Designing a minibinder for the sheet face of a DUF503 protein

An exposed beta sheet poses an awkward chemical problem, because a binder has to cover its nonpolar side chains while accommodating the polar groups among and around them. This site, on a DUF503 domain-containing protein from the Terrabacteria group, mixed valine, alanine and leucine with hydroxyls and carboxylates, beside a helix bearing positive charges.

The target sequence: MPAFVGLLTIDLQIPGASTLKQKRSAVKSLRERLVRQFSASVAETDQLDDPRRATLAVACVSGDKKHVEKVLANIEAAACRDRDVIVEGAFAEIL

The starting 64-residue minibinder: DEEDRYISLEGFSPEQLELFKLLYEKLREYVEEKKRKGEPVSDAAEKLLEAMADALEEERKRRQ

Predicted starting complex, target first:
């Protein structure tokens, strides 16, 4: 059966963090919220050693391409509304 | 650190696990196709795929 996969890469700043522990706390909180709210798979994939930056990869799947596009847009919007991070950039694609 | 990179499937319903497995298989197929064609694959896709594979292995061990 056909399925569409969406992949979203989000580059983050964490302006309130000065240690990796503080960064990881903020990123973990956001990641868990995105997983819970959108049933997406989320992992930090780059900038792991930078206390003020993070890169998240987010993926979701549906038999409806428009649904995948909407979910990715909503995930990006939720990240933009998070109080502890700043979205520096995002790139979405349907695979 | 390990916690920042790992995905946990603990507590997933059977429906959630099946959706996760479908997503994993489709992403893996995409990456493999790109590599077979000699096309570049984003680091994000590869690293997410690795984290998902680790999560599936961890879940399989918990079920033993």
């Amino acid at each position: 059966m056909p399925a569409f996969v969406g992949l979203l890469t989000i580059d983050l700043q964490i302006p309130g963090a000065s240690t990796l522990k503080q960064k990881r706390s903020a990123v973990k909180s956001l990641r868990e919220r995105l997983v819970r709210q959108f049933s997406a798979s989320v992992a930090e994939t780059d900038q792991l050693d930078d206390p003020r930056r993070a890169t998240l990869a987010v993926a979701c799947v549906s038999g409806d391409k428009k649904h995948v596009e909407k979910v990715l847009a909503n995930i990006e919007a939720a990240a933009c509304r998070d109080r502890d991070v700043i979205v520096e950039g995002a790139f979405a694609e349907i695979l | 650190d390990e916690e920042d990179r790992y995905i946990s499937l603990e507590g997933f319903s059977p429906e959630q696990l099946e959706l996760f497995k479908l997503l994993y298989e489709k992403l893996r197929e995409y990456v493999e196709e790109k590599k077979r064609k000699g096309e570049p694959v984003s680091d994000a896709a590869e690293k997410l795929l690795e984290a998902m594979a680790d999560a599936l292995e961890e879940e399989r061990k918990r079920r033993q």

All structures and effects on binding described here came from prediction, and none from bench measurements. Each variant was made from the best design so far, and its swaps were kept only if it improved on that design.

E3S+L19N+Y30K left the design a stronger predicted binder. In the binder's first helix, Tyr30 had rested against target Leu95. Lys30 kept that contact, added target Val5, and hydrogen bonded to the backbone of target Ala3 and Leu95, a plausible use of lysine's nonpolar stem and polar tip. Binder Ser3 gave up Glu3's salt bridge to target Lys28, and binder Asn19 lost Leu19's contact with target Val61. Packing along the helix also shifted, and binder Lys34 paired with target Glu93. All three swaps were carried forward, with no way to divide the credit.

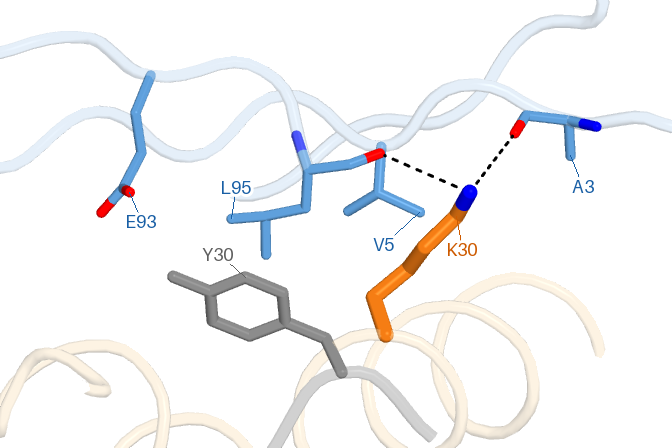
Y30K beside target Ala3, Val5, Glu93 and Leu95, with the old side chain gray, the new one orange and target residues blue. In every panel, a dashed line is a polar contact in that particular model; the description keeps to bonds found in a majority of the models.

For D4Y+K30R+L48F, predicted affinity was far lower than that of the best design so far. Binder Asp4 had formed a salt bridge with target Arg24, binder Lys30 had held target Val5 and Leu95, and Leu48 in the binder's second helix had covered target Ala57, Val58 and Ala59. The variant could not be placed reliably, so its contacts were unknown. A phenyl ring may have been too bulky against the sheet, but either other swap could have contributed.

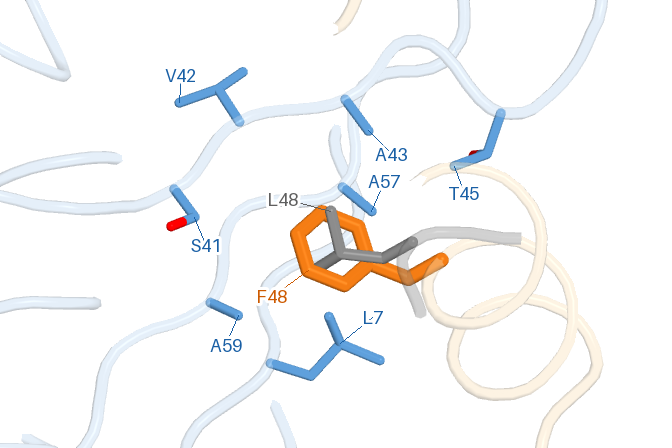
L48F among target Leu7, Ala43, Ala57 and Ala59.

The S42P variant was predicted to associate more readily than the best design so far. Ser42, in the loop between the binder's helices, had only grazed target Leu7 and Glu93, whereas proline settled against Leu7. Its ring probably offered a better nonpolar surface and may have stiffened the loop. Binder Lys34 lost its salt bridge, but binder Asp43 also no longer sat near the like charge of target Asp46. Pro42 was kept.

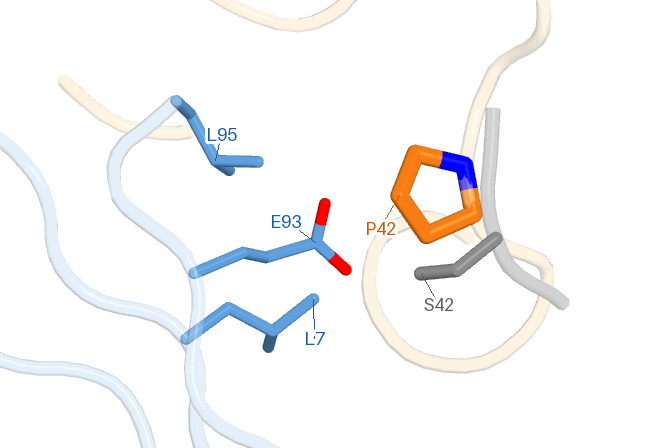
S42P near target Leu7, Glu93 and Leu95.

R5L+A44R+A51I made for a much weaker binder in the prediction. Binder Arg5 had leaned on the target's Leu48, while binder Ala44 and Ala51 had lightly brushed the sheet from the second helix. No dependable binding arrangement emerged. Crowding by the long arginine at position 44 was one possible cause, though that swap was never tried alone.

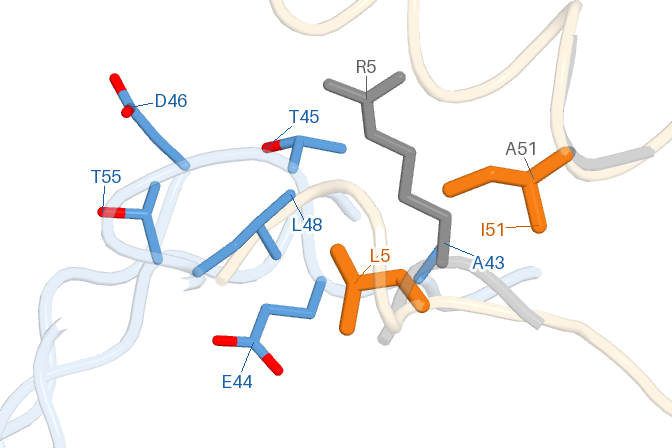
R5L and A51I laid onto the earlier design's pose, near target Ala43, Glu44, Thr45 and Leu48.

With K26M, computed affinity stayed about level with the best design so far. Lys26 in the binder's first helix had touched target Ala3 and Val61, and methionine retained only Val61. Neither the charge nor the Ala3 contact seemed to matter much, and lysine stayed.

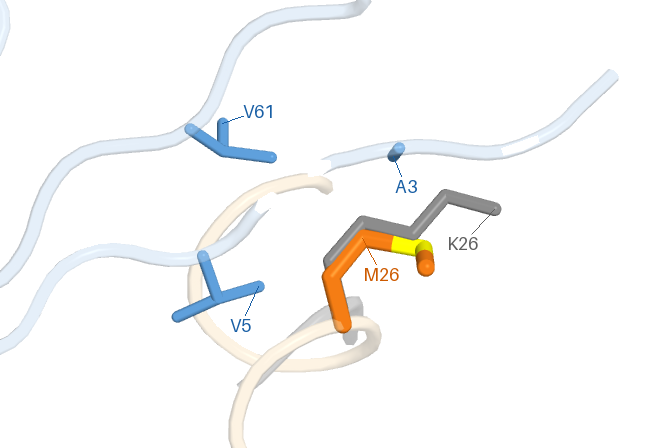
K26M beside target Ala3, Val5 and Val61.

The L23K+K30T+A51M variant was modelled as associating far less readily. Leu23 in the binder's first helix had spanned target Ser41, Ala59, Cys60 and Val61. Lysine kept only Val61 and hydrogen bonded to the backbone of target Ser39. Binder Thr30 reached target Leu95 but not Val5, which binder Leu27 also lost. New contacts, including those of binder Met51 with target Ala43 and Thr45, apparently could not make up for the lost nonpolar coverage.

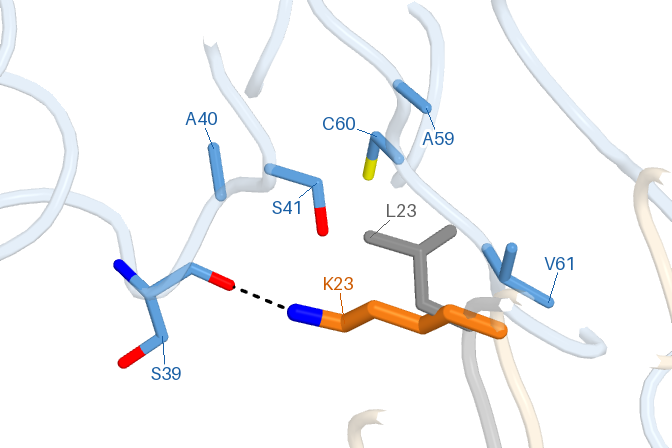
L23K with target Ser39, Ser41, Ala59, Cys60 and Val61.

L48S left the design a far weaker predicted binder. The binder's Leu48 had lain across target Ala43, Ala57, Val58 and Ala59, while serine scarcely reached Ala57 and Ala59. This single swap pointed to a useful principle: where a target presents only methyl groups, the binder has to supply the nonpolar bulk that fills the space above them.

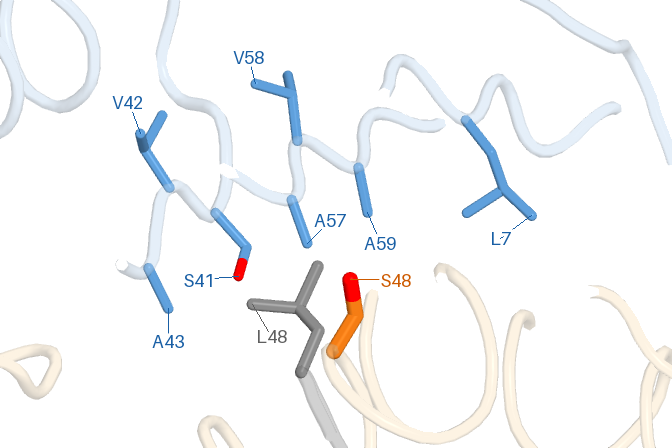
L48S facing target Ala43, Ala57, Val58 and Ala59.

The L23F variant's modelled affinity fell well below that of the best design so far. Phenylalanine retained target Val61 but lost leucine's contacts with Ser41, Ala59 and Cys60, and a new salt bridge from binder Asp4 to target Lys28 did not compensate. Both side chains are hydrophobic, so the likely problem was shape, with a rigid ring unable to sit where branched leucine had.

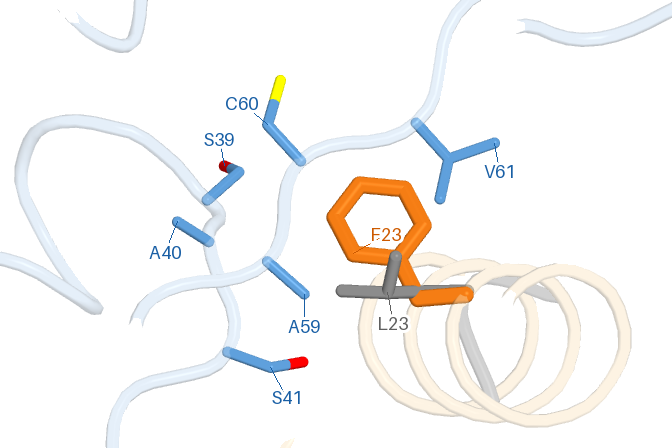
L23F near target Ser41, Ala59, Cys60 and Val61.

P42D+L48V+A51I was predicted to engage the target much less readily. It replaced binder Pro42 at target Leu7 with a charged residue, shortened binder Leu48 over the target's alanines, and enlarged binder Ala51 near target Ala43. The resulting complex was too uncertain to read contacts from. Disturbing two nonpolar contacts at once was a reasonable explanation, but no single swap could be blamed.

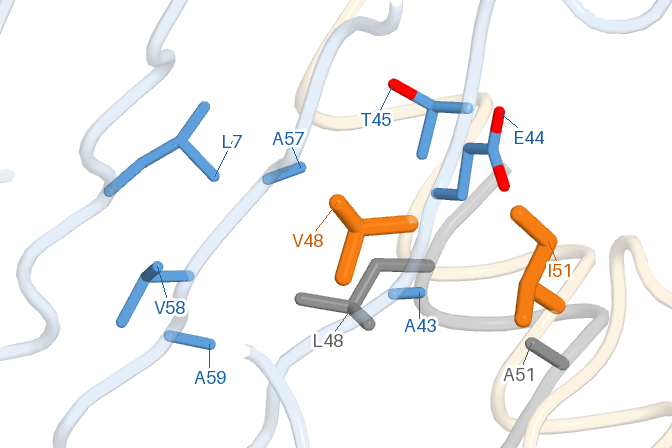
L48V and A51I opposite target Ala43, Thr45, Ala57 and Ala59.

R5K gave a predicted binder about as good as before. Arg5 in the binder's opening loop had rested on the target's Leu48, while lysine only skimmed that residue, Ala43 and Glu44. The firmer contact seemed dispensable, at least with the charge preserved. The swap was not kept.

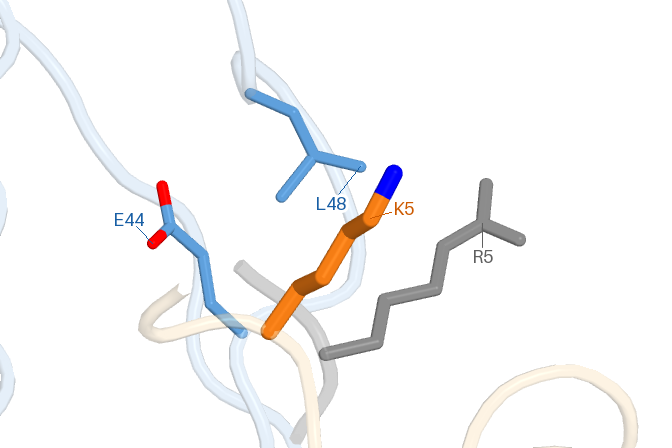
R5K beside target Glu44 and Leu48.

For L23A, expected affinity was far lower than that of the best design so far. Alanine still met target Val61 but no longer reached Ser41, Ala59 or Cys60. Binder Phe20 picked up target Ser41 and binder Lys47 paired with target Asp46, without rescuing the result. Smaller, aromatic and charged replacements had now all lost the same contacts, suggesting a close fit for leucine.

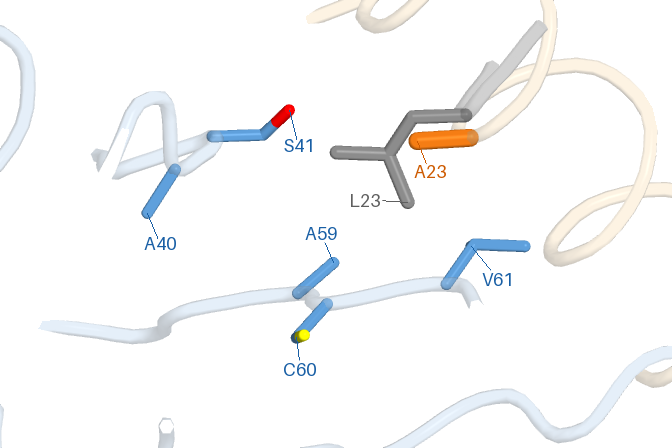
L23A with target Ser41, Ala59, Cys60 and Val61.

The L22Y variant was computed to associate more readily. Leu22 in the binder's first helix had no consistent target contact at this stage, whereas tyrosine reached target Val61. The longer aromatic side chain probably extended the covered surface next to binder Leu23. Tyr22 was carried forward.

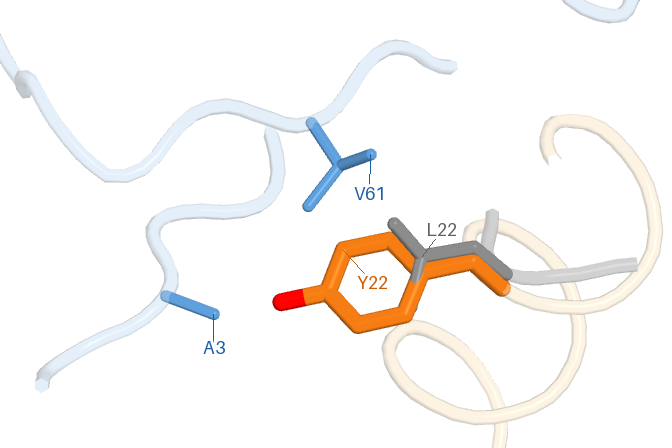
L22Y near target Ala3 and Val61.

K26M, now tried alongside binder Tyr22, left predicted binding strength about unchanged. This time methionine preserved both of lysine's contacts, with target Ala3 and Val61. That fitted the idea that lysine worked here through its hydrocarbon stem, which methionine could mimic. Lysine again stayed.

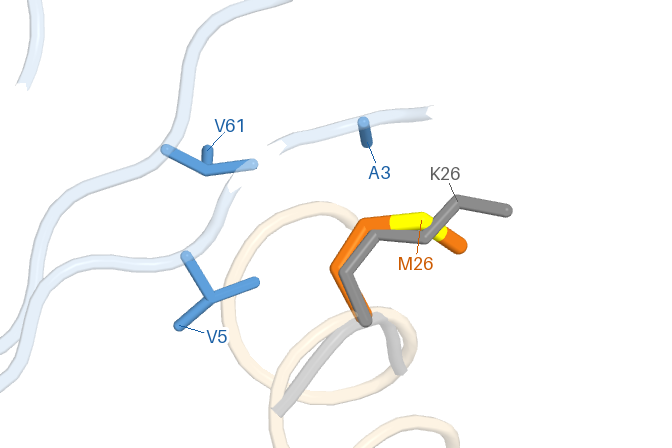
K26M with target Ala3, Val5 and Val61.

The K26M+P42T+K47R variant's predicted affinity was lower than that of the best design so far. Binder Met26 kept the same partners, and binder Arg47 reproduced Lys47's packing and hydrogen bond to the backbone of target Thr45. Binder Thr42, however, only brushed target Leu7. Losing proline's contact was the likeliest cause, though it was not isolated, and new polar links from binder Asp4 to target Arg31 and Glu44 did not offset the decline.

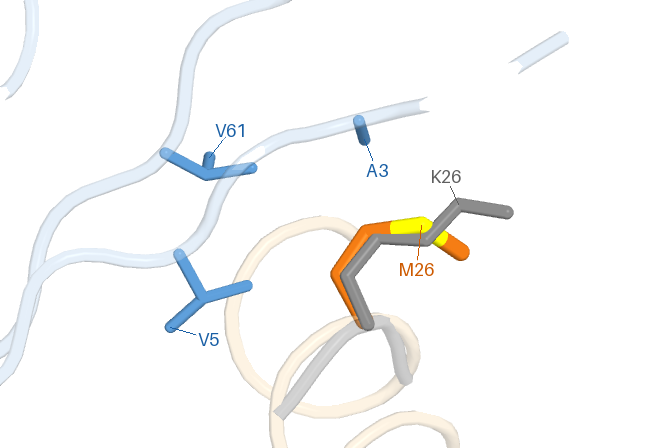
K26M shown against target Ala3, Val5 and Val61.

The Y6E variant was expected to associate about as readily as the best design so far. Tyr6 in the binder's opening loop had hardly met target Arg31, while Glu6 hydrogen bonded to it through the binder's backbone. An exposed hydrogen bond competes with water, which may explain the lack of benefit. The swap was not adopted here.

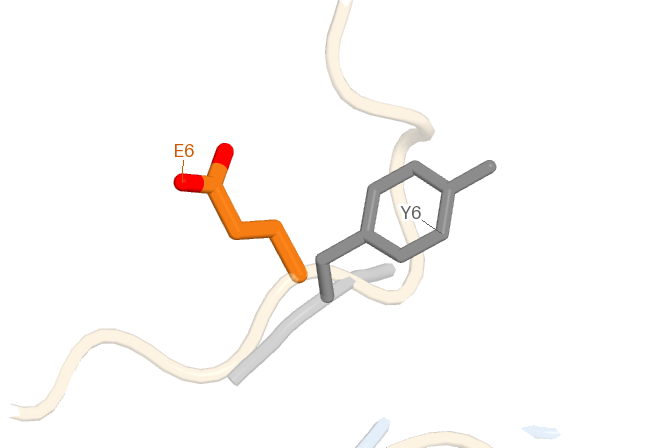
Y6E, with no target residue close enough to be drawn.

Y6E+S8N+V31I+E59D produced a stronger predicted binder, and all four swaps were kept. Binder Glu6 again made its backbone hydrogen bond to target Arg31. Binder positions 8 in the loop, 31 in the first helix and 59 in the second had no lasting target contact before or after. Elsewhere, the backbone of binder Asp4 bonded to target Arg31, and binder Pro42 gained target Leu95. Since Y6E alone had been neutral, the swapped residues' own contacts did not explain the gain.

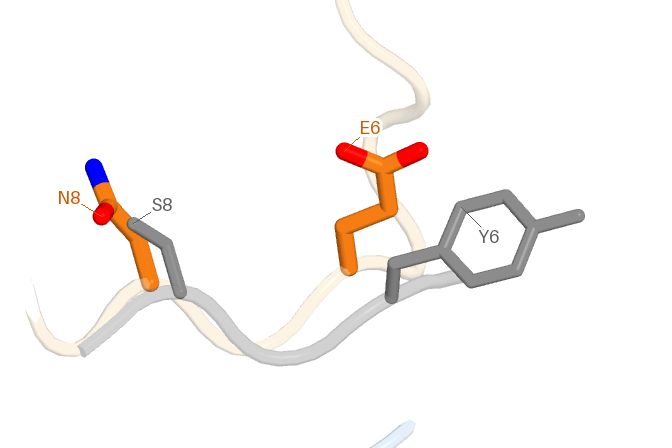
Y6E and S8N, with no target residue near enough to be drawn.

With A51K, modelled affinity was about the same as that of the best design so far. Lysine turned alanine's light touch on target Ala43 into fuller packing. Meanwhile binder Arg5 paired with target Glu44 but approached the like charge of target Lys23, and binder Glu6 lost its bond to target Arg31. These changes may have cancelled out, and alanine stayed.

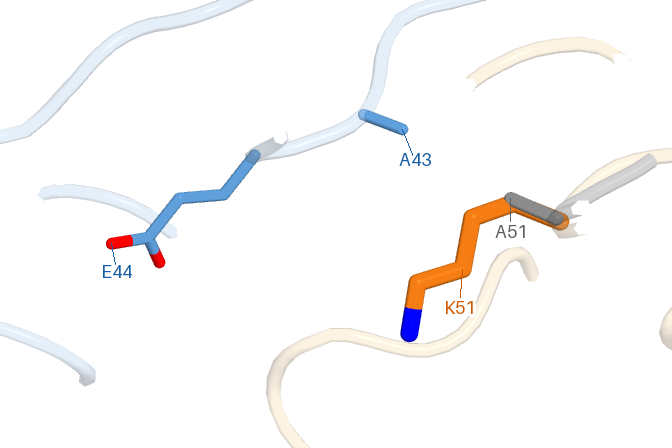
A51K beside target Ala43 and Glu44.

The A51L variant was predicted to bind about as readily as the best design so far. Leucine made only glancing contact with target Ala43, Glu44 and Thr45, and the binder's Leu48 lost its contact with target Ala43. The position seemed to tolerate extra bulk without profiting from it, and the swap was dropped.

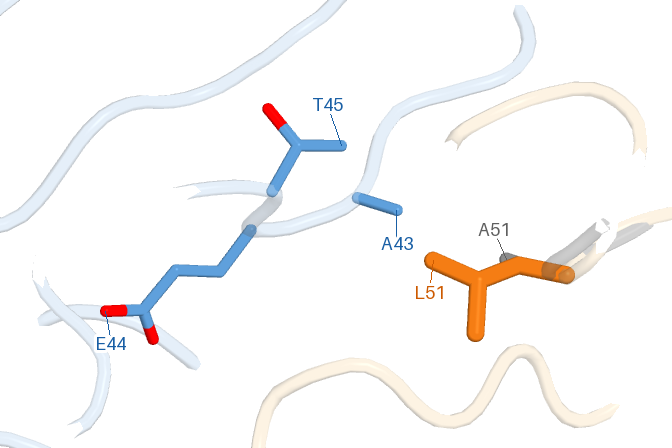
A51L near target Ala43, Glu44 and Thr45.

The best design overall carried E3S+Y6E+S8N+L19N+L22Y+Y30K+V31I+S42P+E59D. It was predicted to bind far better than the starting design, with a confidently modelled interface.

Its sequence: DESDREINLEGFSPEQLENFKYLYEKLREKIEEKKRKGEPVPDAAEKLLEAMADALEEDRKRRQ

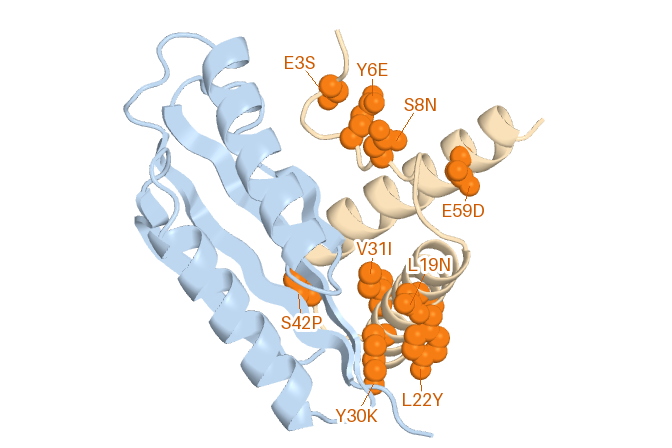
The whole final complex, with the target pale blue, the binder pale orange and side chains that differ from the start as orange spheres.

Above all, the predictions favored two binder leucines against the sheet: Leu23 over target Ser41 and Ala59 through Val61, and Leu48 over target Ala43 and Ala57 through Ala59. Around them, they rewarded proline at binder position 42 against target Leu7 and tyrosine at binder position 22 against target Val61. Binder Lys30 covered target Val5 and Leu95, binder Lys47 bonded to the backbone of target Thr45, and the binder's opening loop offered its backbone to target Arg31, although none of these was shown to help on its own. Binder position 26 accepted lysine or methionine, position 5 either arginine or lysine, and position 51 alanine, lysine or leucine.

The clearest things to avoid were shrinking binder Leu23 or making it aromatic, and putting a small polar residue in place of binder Leu48. Every combination that replaced either leucine or binder Pro42 also lowered predicted binding, and added salt bridges around the edge did not make up for lost nonpolar packing.